# Designing a nanobody against GroES

The target is the bacterial co-chaperonin GroES: MKLRPLHDKVLVKRTEEEETSSGGIILSGSAKEKPSQGEVISVGPGKKNDSGDVVPINVKAGDTVLFGQYAGNEVKVDGEEYLIMSESDIFGVIE

The starting nanobody, numbered sequentially like the target, is: DVQLQASGGGSVQAGGSLRLSCVASQNLDDFDFMGWYRQVPGSQRERVALIDGDDTRYAGSVEGRFTISRDNAKNSIYLQMNNLKPEDSAVYYCRAVDLHSYWGQGTQVTVSS

Structure prediction before any mutation:
């Protein structure tokens, strides 16, 4: 099964890095403000500029990317969670 | 269901070459990308090489020595490993990715000095 992002959208699988308290309780009074990390699964073709040309996206499938904790929209497929975000939501590629 | 069959591992002396093969049960264009990974006991799998269409990328430790390629007619990807070093010894796995990750069974590569 594939999902093909449109425009400058990027499909990301968040890298497992969860913060929990001792005993598995999520600390609801703390904002999780740390940047998040994930693997790019697929990328859109890019966004059209003012001249109508498609400007290609600067991330590639397989890249590890850093983004804000609240970036993107969560989607669930077959019980697994992914994020759809715009290229501009991505801070950078970890090399 | 997606199945990947990896083969081509073996024992070689340092400086030698091996070619790994991975055959998928379906057309390679069904995946967003494919790659080779390796793992030594007690460590996480590390990424060795990726292929997305004609775009290839490599871990720094293998760049210039390893070449990933694909043959869509045979539903296969390959890893040509040249100038092998003892630190390349690992179990090598092929991976295909769409919304899910699919892993082949490992093939052991052992490089002796």
């Amino acid at each position: 099964m594939k999902l093909r992002p449109l425009h400058d959208k990027v499909l990301v699988k968040r890298t497992e890095e969860e913060e929990t308290s001792s005993g598995g309780i999520i600390l609801s009074g703390s904002a999780k403000e740390k940047p998040s990390q994930g693997e790019v699964i697929s990328v859109g073709p890019g966004k059209k500029n003012d001249s109508g040309d498609v400007v290609p996206i600067n991330v590639k499938a397989g890249d590890t990317v850093l983004f804000g904790q609240y970036a993107g929209n969560e989607v669930k497929v077959d019980g697994e969670e992914y994020l759809i975000m715009s290229e501009s939501d991505i801070f950078g590629v970890i090399e | 269901d997606v199945q990947l069959q990896a083969s081509g591992g073996g024992s070689v002396q340092a400086g030698g070459s091996l070619r790994l093969s991975c055959v998928a049960s379906q057309n390679l264009d069904d995946f967003d990308f494919m790659g080779w990974y390796r793992q030594v006991p007690g460590s996480q799998r590390e990424r060795v090489a990726l292929i997305d269409g004609d775009d290839t990328r490599y871990a720094g430790s293998v760049e210039g020595r390893f070449t990933i390629s694909r043959d869509n007619a045979k539903n296969s990807i390959y890893l040509q490993m040249n100038n092998l070093k003892p630190e390349d010894s690992a179990v090598y796995y092929c991976r295909a990715v769409d919304l899910h990750s699919y892993w082949g069974q490992g093939t052991q590569v052992t490089v002796s000095s």

Every structure and outcome here is computed, not measured in an experiment.

## 1. R57N

Q: Consider R57N in the binder's CDR2. Does it raise, lower or preserve predicted binding?

A: It lowers it. Arg57 lies against the target's Lys60, hydrogen-bonds to the Ala61 backbone and forms a salt bridge with Asp63. With asparagine, no reliable binding pose emerges, probably because it lacks the necessary reach and charge. The starting design remains the baseline, the best so far.

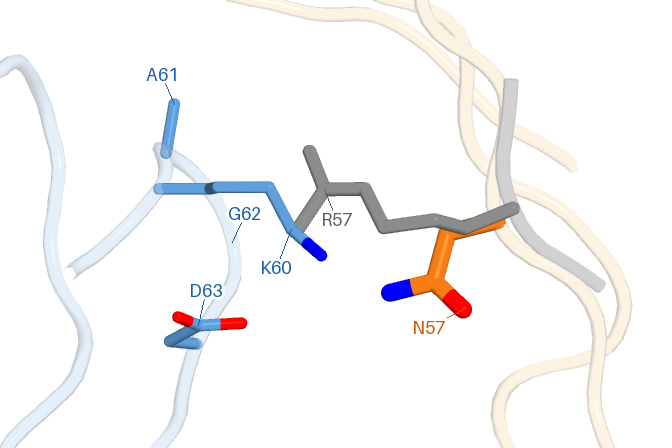
R57N near the target's Lys60, Ala61 and Asp63, with the old side chain gray, the new one orange and target residues blue. Here and below, any dashes link polar atoms that lie close in one sampled model; only those that persist from model to model count as bonds in the text.

## 2. D32H

Q: True or false: D32H, in CDR1, is expected to cost the binder some binding.

A: False; it gains predicted binding. Asp32 rests against only the target's Lys2. Histidine keeps that contact, adds Leu3, Ile41 and Ser42, and hydrogen-bonds to the Leu3 backbone, while the binder's Phe33 now reaches Ile41 too. A largely neutral ring seems to suit this partly hydrophobic patch better than a carboxylate. D32H joins the baseline.

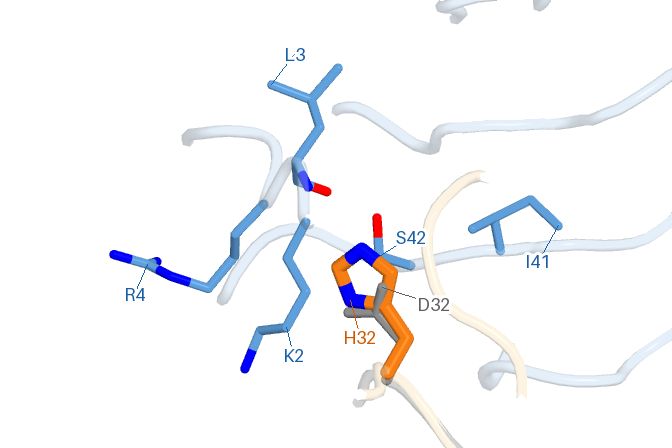
D32H beside the target's Lys2, Leu3, Ile41 and Ser42.

## 3. D29Y

Q: Is D29Y, also in CDR1, likely to strengthen binding?

A: No, it is predicted to be about neutral. Both residues hydrogen-bond to the target's Lys2 through their own backbone, which may be why such different side chains perform alike. The baseline keeps Asp29.

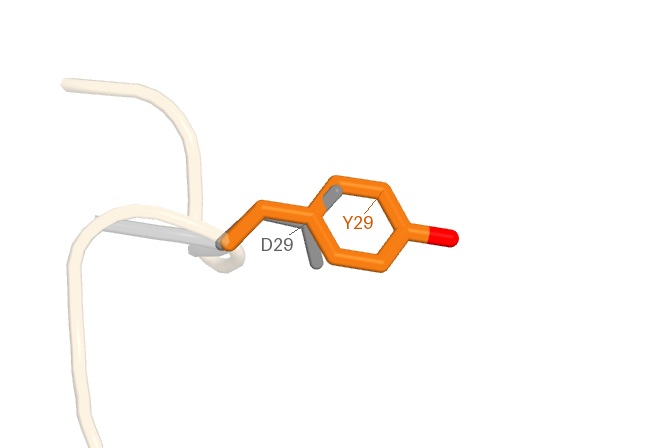
D29Y, with no target residue close enough to be drawn.

## 4. R95W and D98S

Q: A colleague expects R95W with D98S, both in CDR3, to bind more poorly than the baseline. Do the predictions agree?

A: Yes, and by a wide margin. Arg95 forms a salt bridge with the target's Glu39, while Asp98 sits against Met1 and hydrogen-bonds to its backbone. The variant cannot be placed on the target with confidence. Tryptophan cannot make a salt bridge, but either mutation could be responsible, and neither is kept.

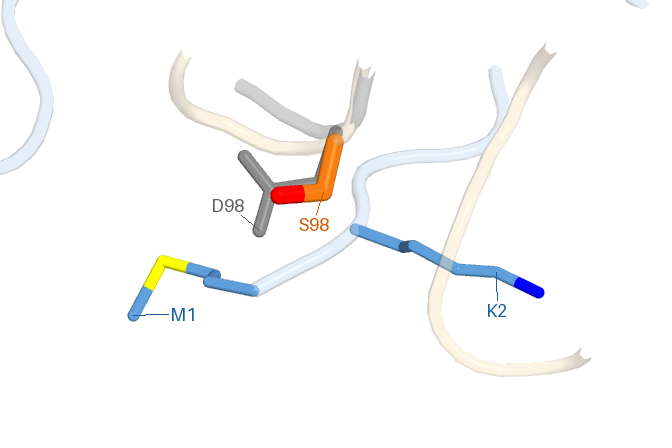
D98S near the target's Met1 and Lys2, with the variant laid onto the earlier design's pose.

## 5. F33M

Q: Does F33M, in CDR1, raise predicted binding?

A: It doesn't; it lowers it. Methionine touches the same target residues as phenylalanine (Ile41, Ala61 and Gly62), but the binder's Leu50 loses contact with Gly62. A flat, rigid ring may cover this surface better than a flexible chain. Phe33 stays.

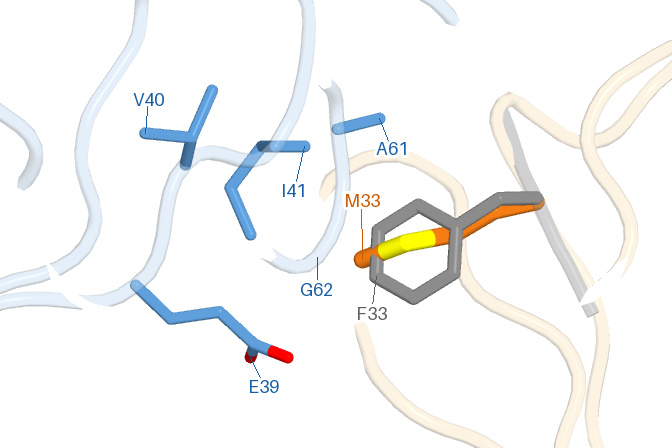
F33M facing the target's Ile41, Ala61 and Gly62.

## 6. F31Y and D98F

Q: Are F31Y in CDR1 and D98F in CDR3 tolerated together without loss of predicted affinity?

A: No, much of it is lost. Phe31 only grazes the target's Lys2, whereas Asp98 bonds to the Met1 backbone. The variant has no dependable pose. A bulky ring at 98 might crowd the target's N-terminus, though the added hydroxyl at 31 could also matter. Both mutations are dropped.

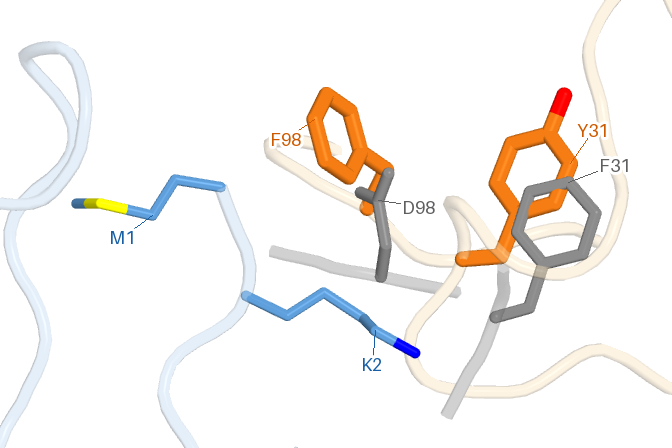
F31Y and D98F near the target's Met1 and Lys2.

## 7. D98V

Q: Consider D98V alone. Does predicted binding rise, fall or hold?

A: It falls sharply, and the model finds no convincing complex. Valine's side chain cannot replace aspartate's hydrogen bond to the target's Met1, and its branching next to the backbone may also hinder the bend of CDR3. This design cannot separate those explanations. The baseline is unchanged.

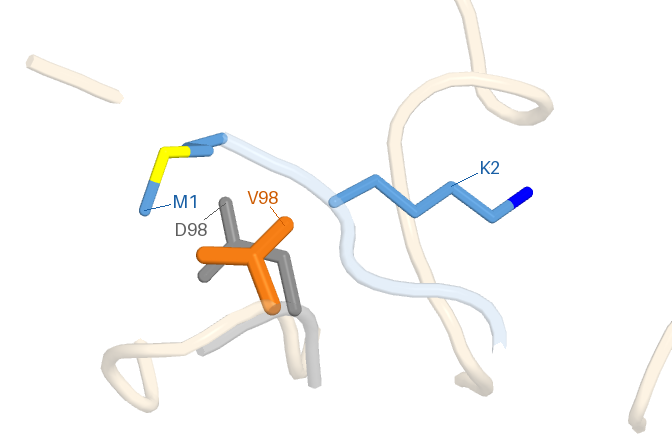
D98V next to the target's Met1 and Lys2.

## 8. H32L and F33L

Q: True or false: H32L with F33L would cost the binder predicted binding.

A: True, a great deal of it. His32 and Phe33 together cover the target from Lys2 and Leu3 across Ile41 to Gly62; with two leucines, the pose becomes uncertain. Hydrophobicity alone seems a poor substitute for the rings and histidine's hydrogen bond, although the blame cannot be divided here. Both rings stay.

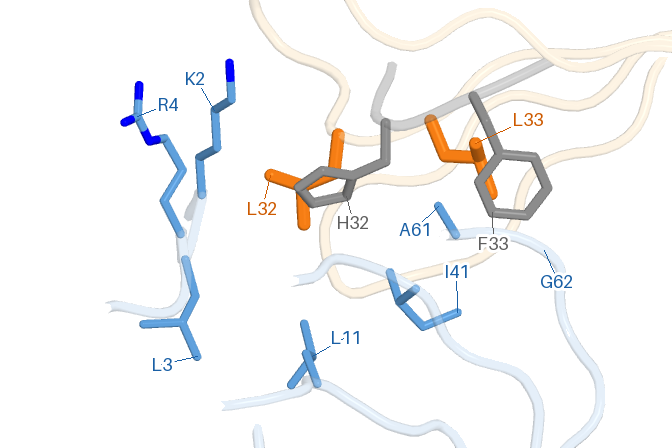
H32L and F33L with the target's Lys2, Leu3, Ile41, Ala61 and Gly62.

## 9. L50W and D52F

Q: Are L50W and D52F, both in CDR2, likely to strengthen binding together?

A: No, they are predicted to weaken it greatly. Leu50 rests on the target's Gly62, and Asp52 just brushes Ala61. With two large aromatics, no trustworthy pose remains, perhaps because there is too little room for one or both. Neither is carried forward.

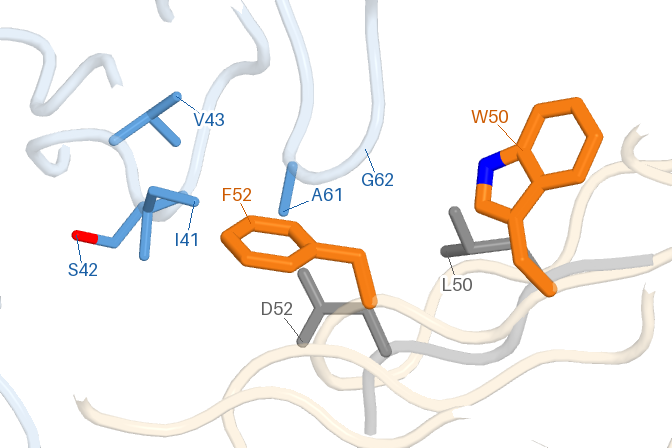
L50W and D52F near the target's Ile41, Ala61 and Gly62, with the variant laid onto the earlier design's pose.

## 10. L99Y

Q: Is it true, as a colleague thinks, that L99Y in CDR3 is predicted to bind more poorly than the baseline?

A: Yes, it is. Leu99 nestles among the target's Met1, Leu3, Val77 and Tyr82, and its backbone hydrogen-bonds to Tyr82 and to the Met1 backbone.

Tyrosine keeps much of this, but loses Leu3 and no longer pairs backbone to backbone with Met1, though it still bonds there. The binder's Asp98 also lets go of Met1, and His32 loses its bond to Leu3. The larger ring probably displaces the target's N-terminal segment. Leu99 is retained.

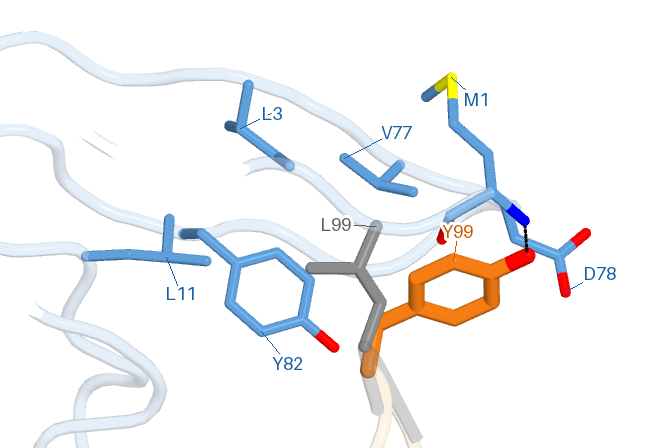
L99Y among the target's Met1, Leu3, Val77 and Tyr82.

## 11. D98G and L99I

Q: Say whether D98G with L99I raises predicted binding.

A: It does. Gly98 gives up aspartate's hydrogen bond and only skims the target's Met1, Ile41 and Tyr82. Ile99 keeps leucine's backbone bonds and its contacts with Met1, Val77 and Tyr82, while exchanging Leu3 for Lys2 and Glu80. The binder's His100 gains a hydrogen bond to Glu80.

Glycine may let the loop settle differently, but neither mutation can be credited alone. Aspartate's bond is evidently dispensable in this setting. Both mutations enter the baseline.

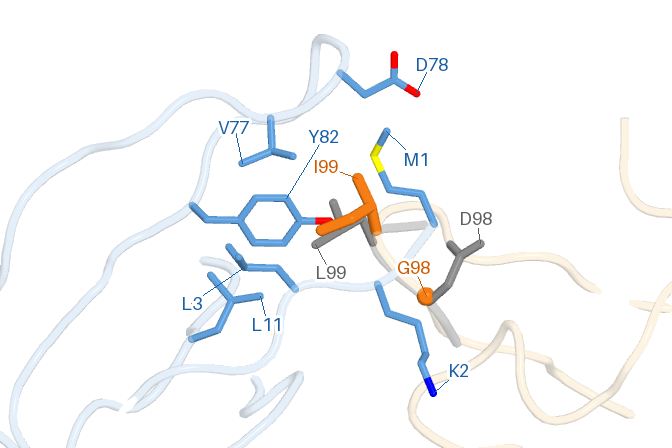
D98G and L99I with the target's Met1, Lys2, Leu3, Val77 and Tyr82.

## 12. F31D and H100G

Q: Does the binder tolerate F31D in CDR1 plus H100G in CDR3 without losing predicted affinity?

A: No, the loss is large. Phe31 has only a glancing contact with the target's Lys2, while His100 lies against Glu80 and hydrogen-bonds to it and to Asp78. The variant yields no credible pose. Aspartate might unsettle CDR1, or a second glycine might leave CDR3 too flexible. The baseline stands.

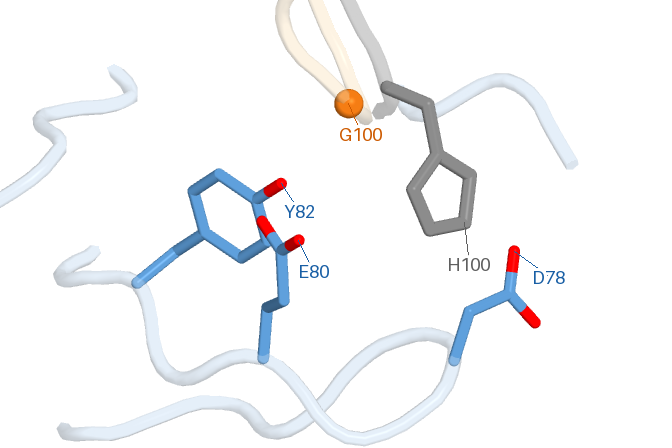
H100G near the target's Asp78, Glu80 and Tyr82.

## 13. D30N

Q: Consider D30N in CDR1. Does it raise, lower or preserve predicted binding?

A: It roughly preserves it. Aspartate and asparagine both make only faint contact with the target's Met1 and Lys2, so the negative charge appears to contribute little despite the nearby lysine. Asp30 stays in the baseline.

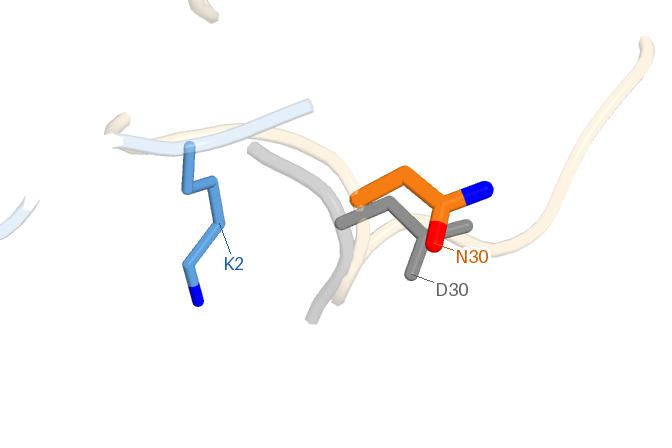
D30N near the target's Lys2.

## 14. G98V

Q: True or false: G98V is expected to cost the binder some binding.

A: True, and the predicted cost is severe. Gly98 lightly touches the target's Met1, Ile41 and Tyr82, and valine again leaves the complex without a reliable pose. This time there is no side-chain hydrogen bond to lose, which points to crowding or backbone shape. Glycine and aspartate both fit tight turns more readily than valine. Gly98 is kept.

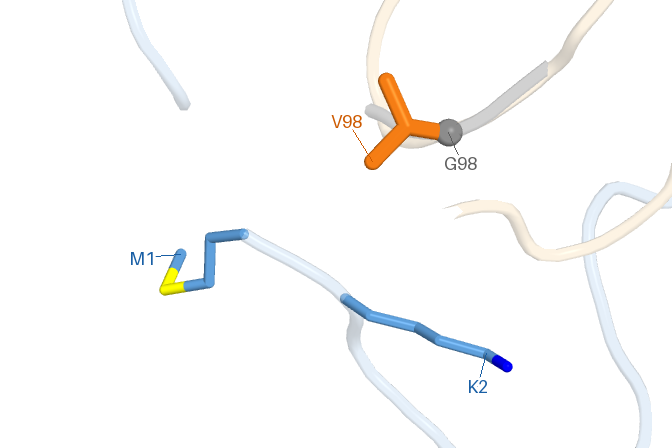
G98V beside the target's Met1 and Lys2.

## 15. F33L

Q: Is F33L on its own likely to strengthen binding?

A: No, predicted binding is far weaker. Phenylalanine spans the target's Ile41, Ala61 and Gly62, but with leucine the model cannot settle on a pose. Since methionine also falls short, the site seems to need a broad aromatic face. This mutation alone could account for the loss in design 8. Phe33 remains.

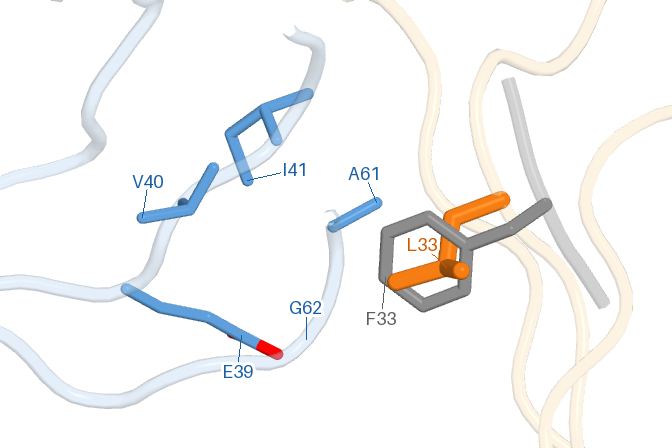
F33L opposite the target's Ile41, Ala61 and Gly62.

## 16. H100P

Q: A colleague suspects that H100P binds more poorly than the baseline. Do the predictions bear that out?

A: No, it is predicted to bind more strongly. Proline gives up histidine's hydrogen bonds to the target's Asp78 and Glu80 and merely grazes Tyr82. The neighboring Ile99 loses Lys2, Glu80 and its backbone bond to Tyr82, but gains the hydrophobic Leu3 and Leu11. The binder's framework residue Arg47 also comes to rest against Gly62.

Proline restricts the backbone, so it may hold CDR3 in a shape that seats Ile99 better. The lost histidine bonds now look an unlikely sole explanation for design 12. H100P joins the baseline.

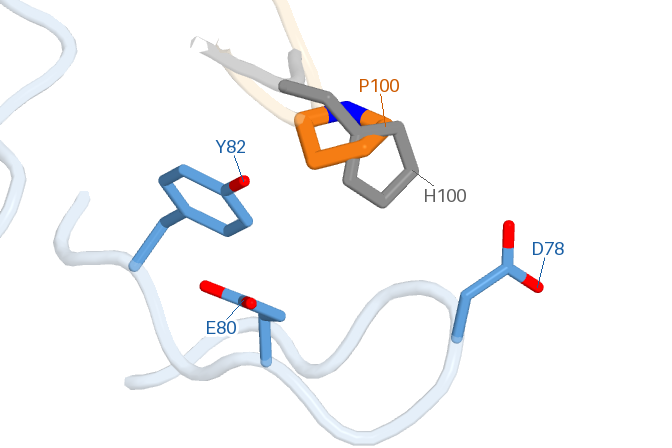
H100P near the target's Asp78, Glu80 and Tyr82.

## 17. R57Y

Q: Does R57Y in CDR2 raise predicted binding?

A: It doesn't; it lowers it greatly. Tyrosine still lies against the target's Lys60, but lacks arginine's bond to the Ala61 backbone and its salt bridge with Asp63. In the binder, Arg47 stops resting against Gly62, and His32 gains a hydrogen bond to the target's Ser42. Together with R57N, this suggests that a long, positively charged side chain matters here. Arg57 stays.

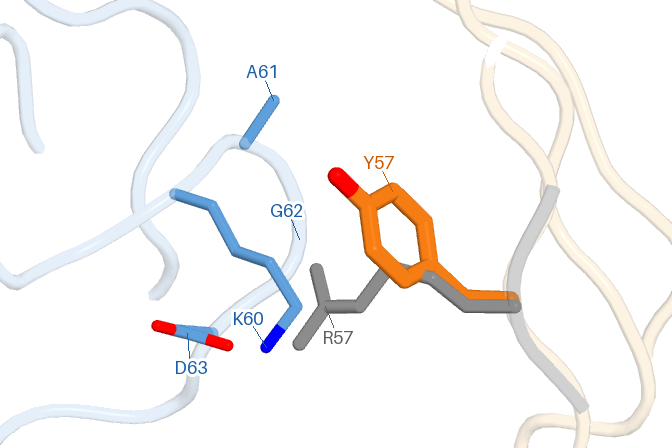
R57Y with the target's Lys60, Ala61 and Asp63.

## 18. D29T and F31L

Q: Are D29T and F31L, both in CDR1, tolerated together without loss of predicted affinity?

A: No, it drops steeply. Thr29 keeps the backbone bond to the target's Lys2, and Leu31 brushes Lys2 just as phenylalanine does. Only Arg47's snug contact with the target's Gly62 disappears, so the contacts do little to explain the loss. Phe31 may support the shape of CDR1, but no design changes it alone. Neither mutation is kept.

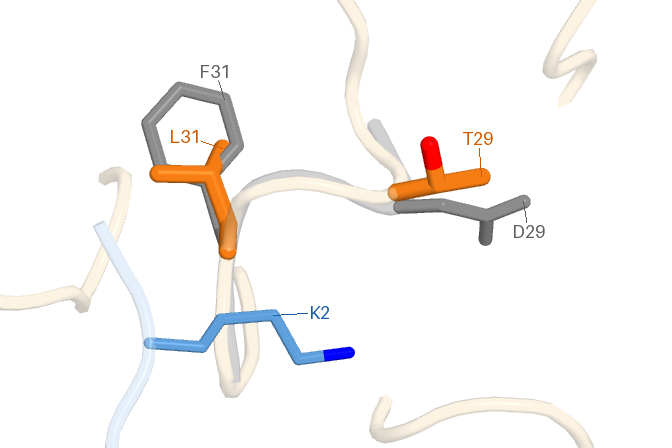
D29T and F31L near the target's Lys2.

## What GroES wants from a binder

The best design is design 16, carrying D32H, D98G, L99I and H100P. Its interface is modelled with confidence, and its predicted binding is far better than the starting design's: DVQLQASGGGSVQAGGSLRLSCVASQNLDDFHFMGWYRQVPGSQRERVALIDGDDTRYAGSVEGRFTISRDNAKNSIYLQMNNLKPEDSAVYYCRAVGIPSYWGQGTQVTVSS

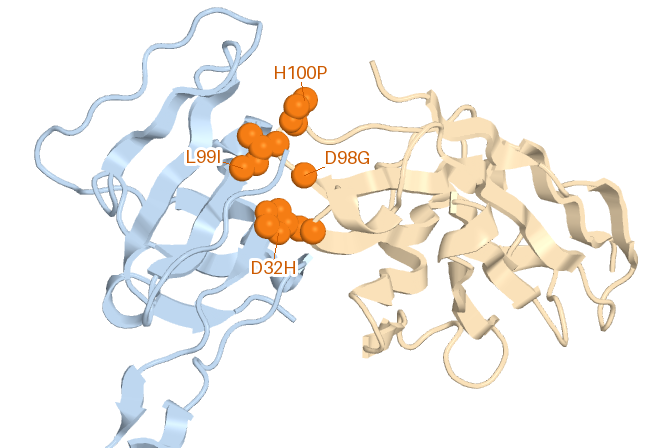
The final complex, with the target pale blue, the binder pale orange and side chains that differ from the start as orange spheres.

The predictions favor rings at binder positions 32 and 33: histidine bridging the target's N-terminal loop and the strand residues Ile41 and Ser42, and phenylalanine covering Ile41, Ala61 and Gly62. They also favor arginine at 57, paired with the target's Asp63. The binder's Arg95 (with Glu39), Arg47 (with Gly62) and Val97 (with Ile41) contribute contacts too, though none is tested alone.

In CDR3, they favor a branched aliphatic side chain at 99, tucked among the target's Met1, Leu3, Leu11, Val77 and Tyr82 and paired backbone to backbone with Met1. The best version is isoleucine flanked by Gly98 and Pro100, even at the price of some hydrogen bonds.

Positions 29 and 30 each accept the single substitution tried, without predicted gain. The predictions argue against aliphatic replacements at 33, neutral ones at 57, valine at 98, tyrosine at 99 and paired aromatics at 50 and 52. They also suggest leaving Phe31 in place, since every design that replaces it fares much worse, although always alongside another mutation.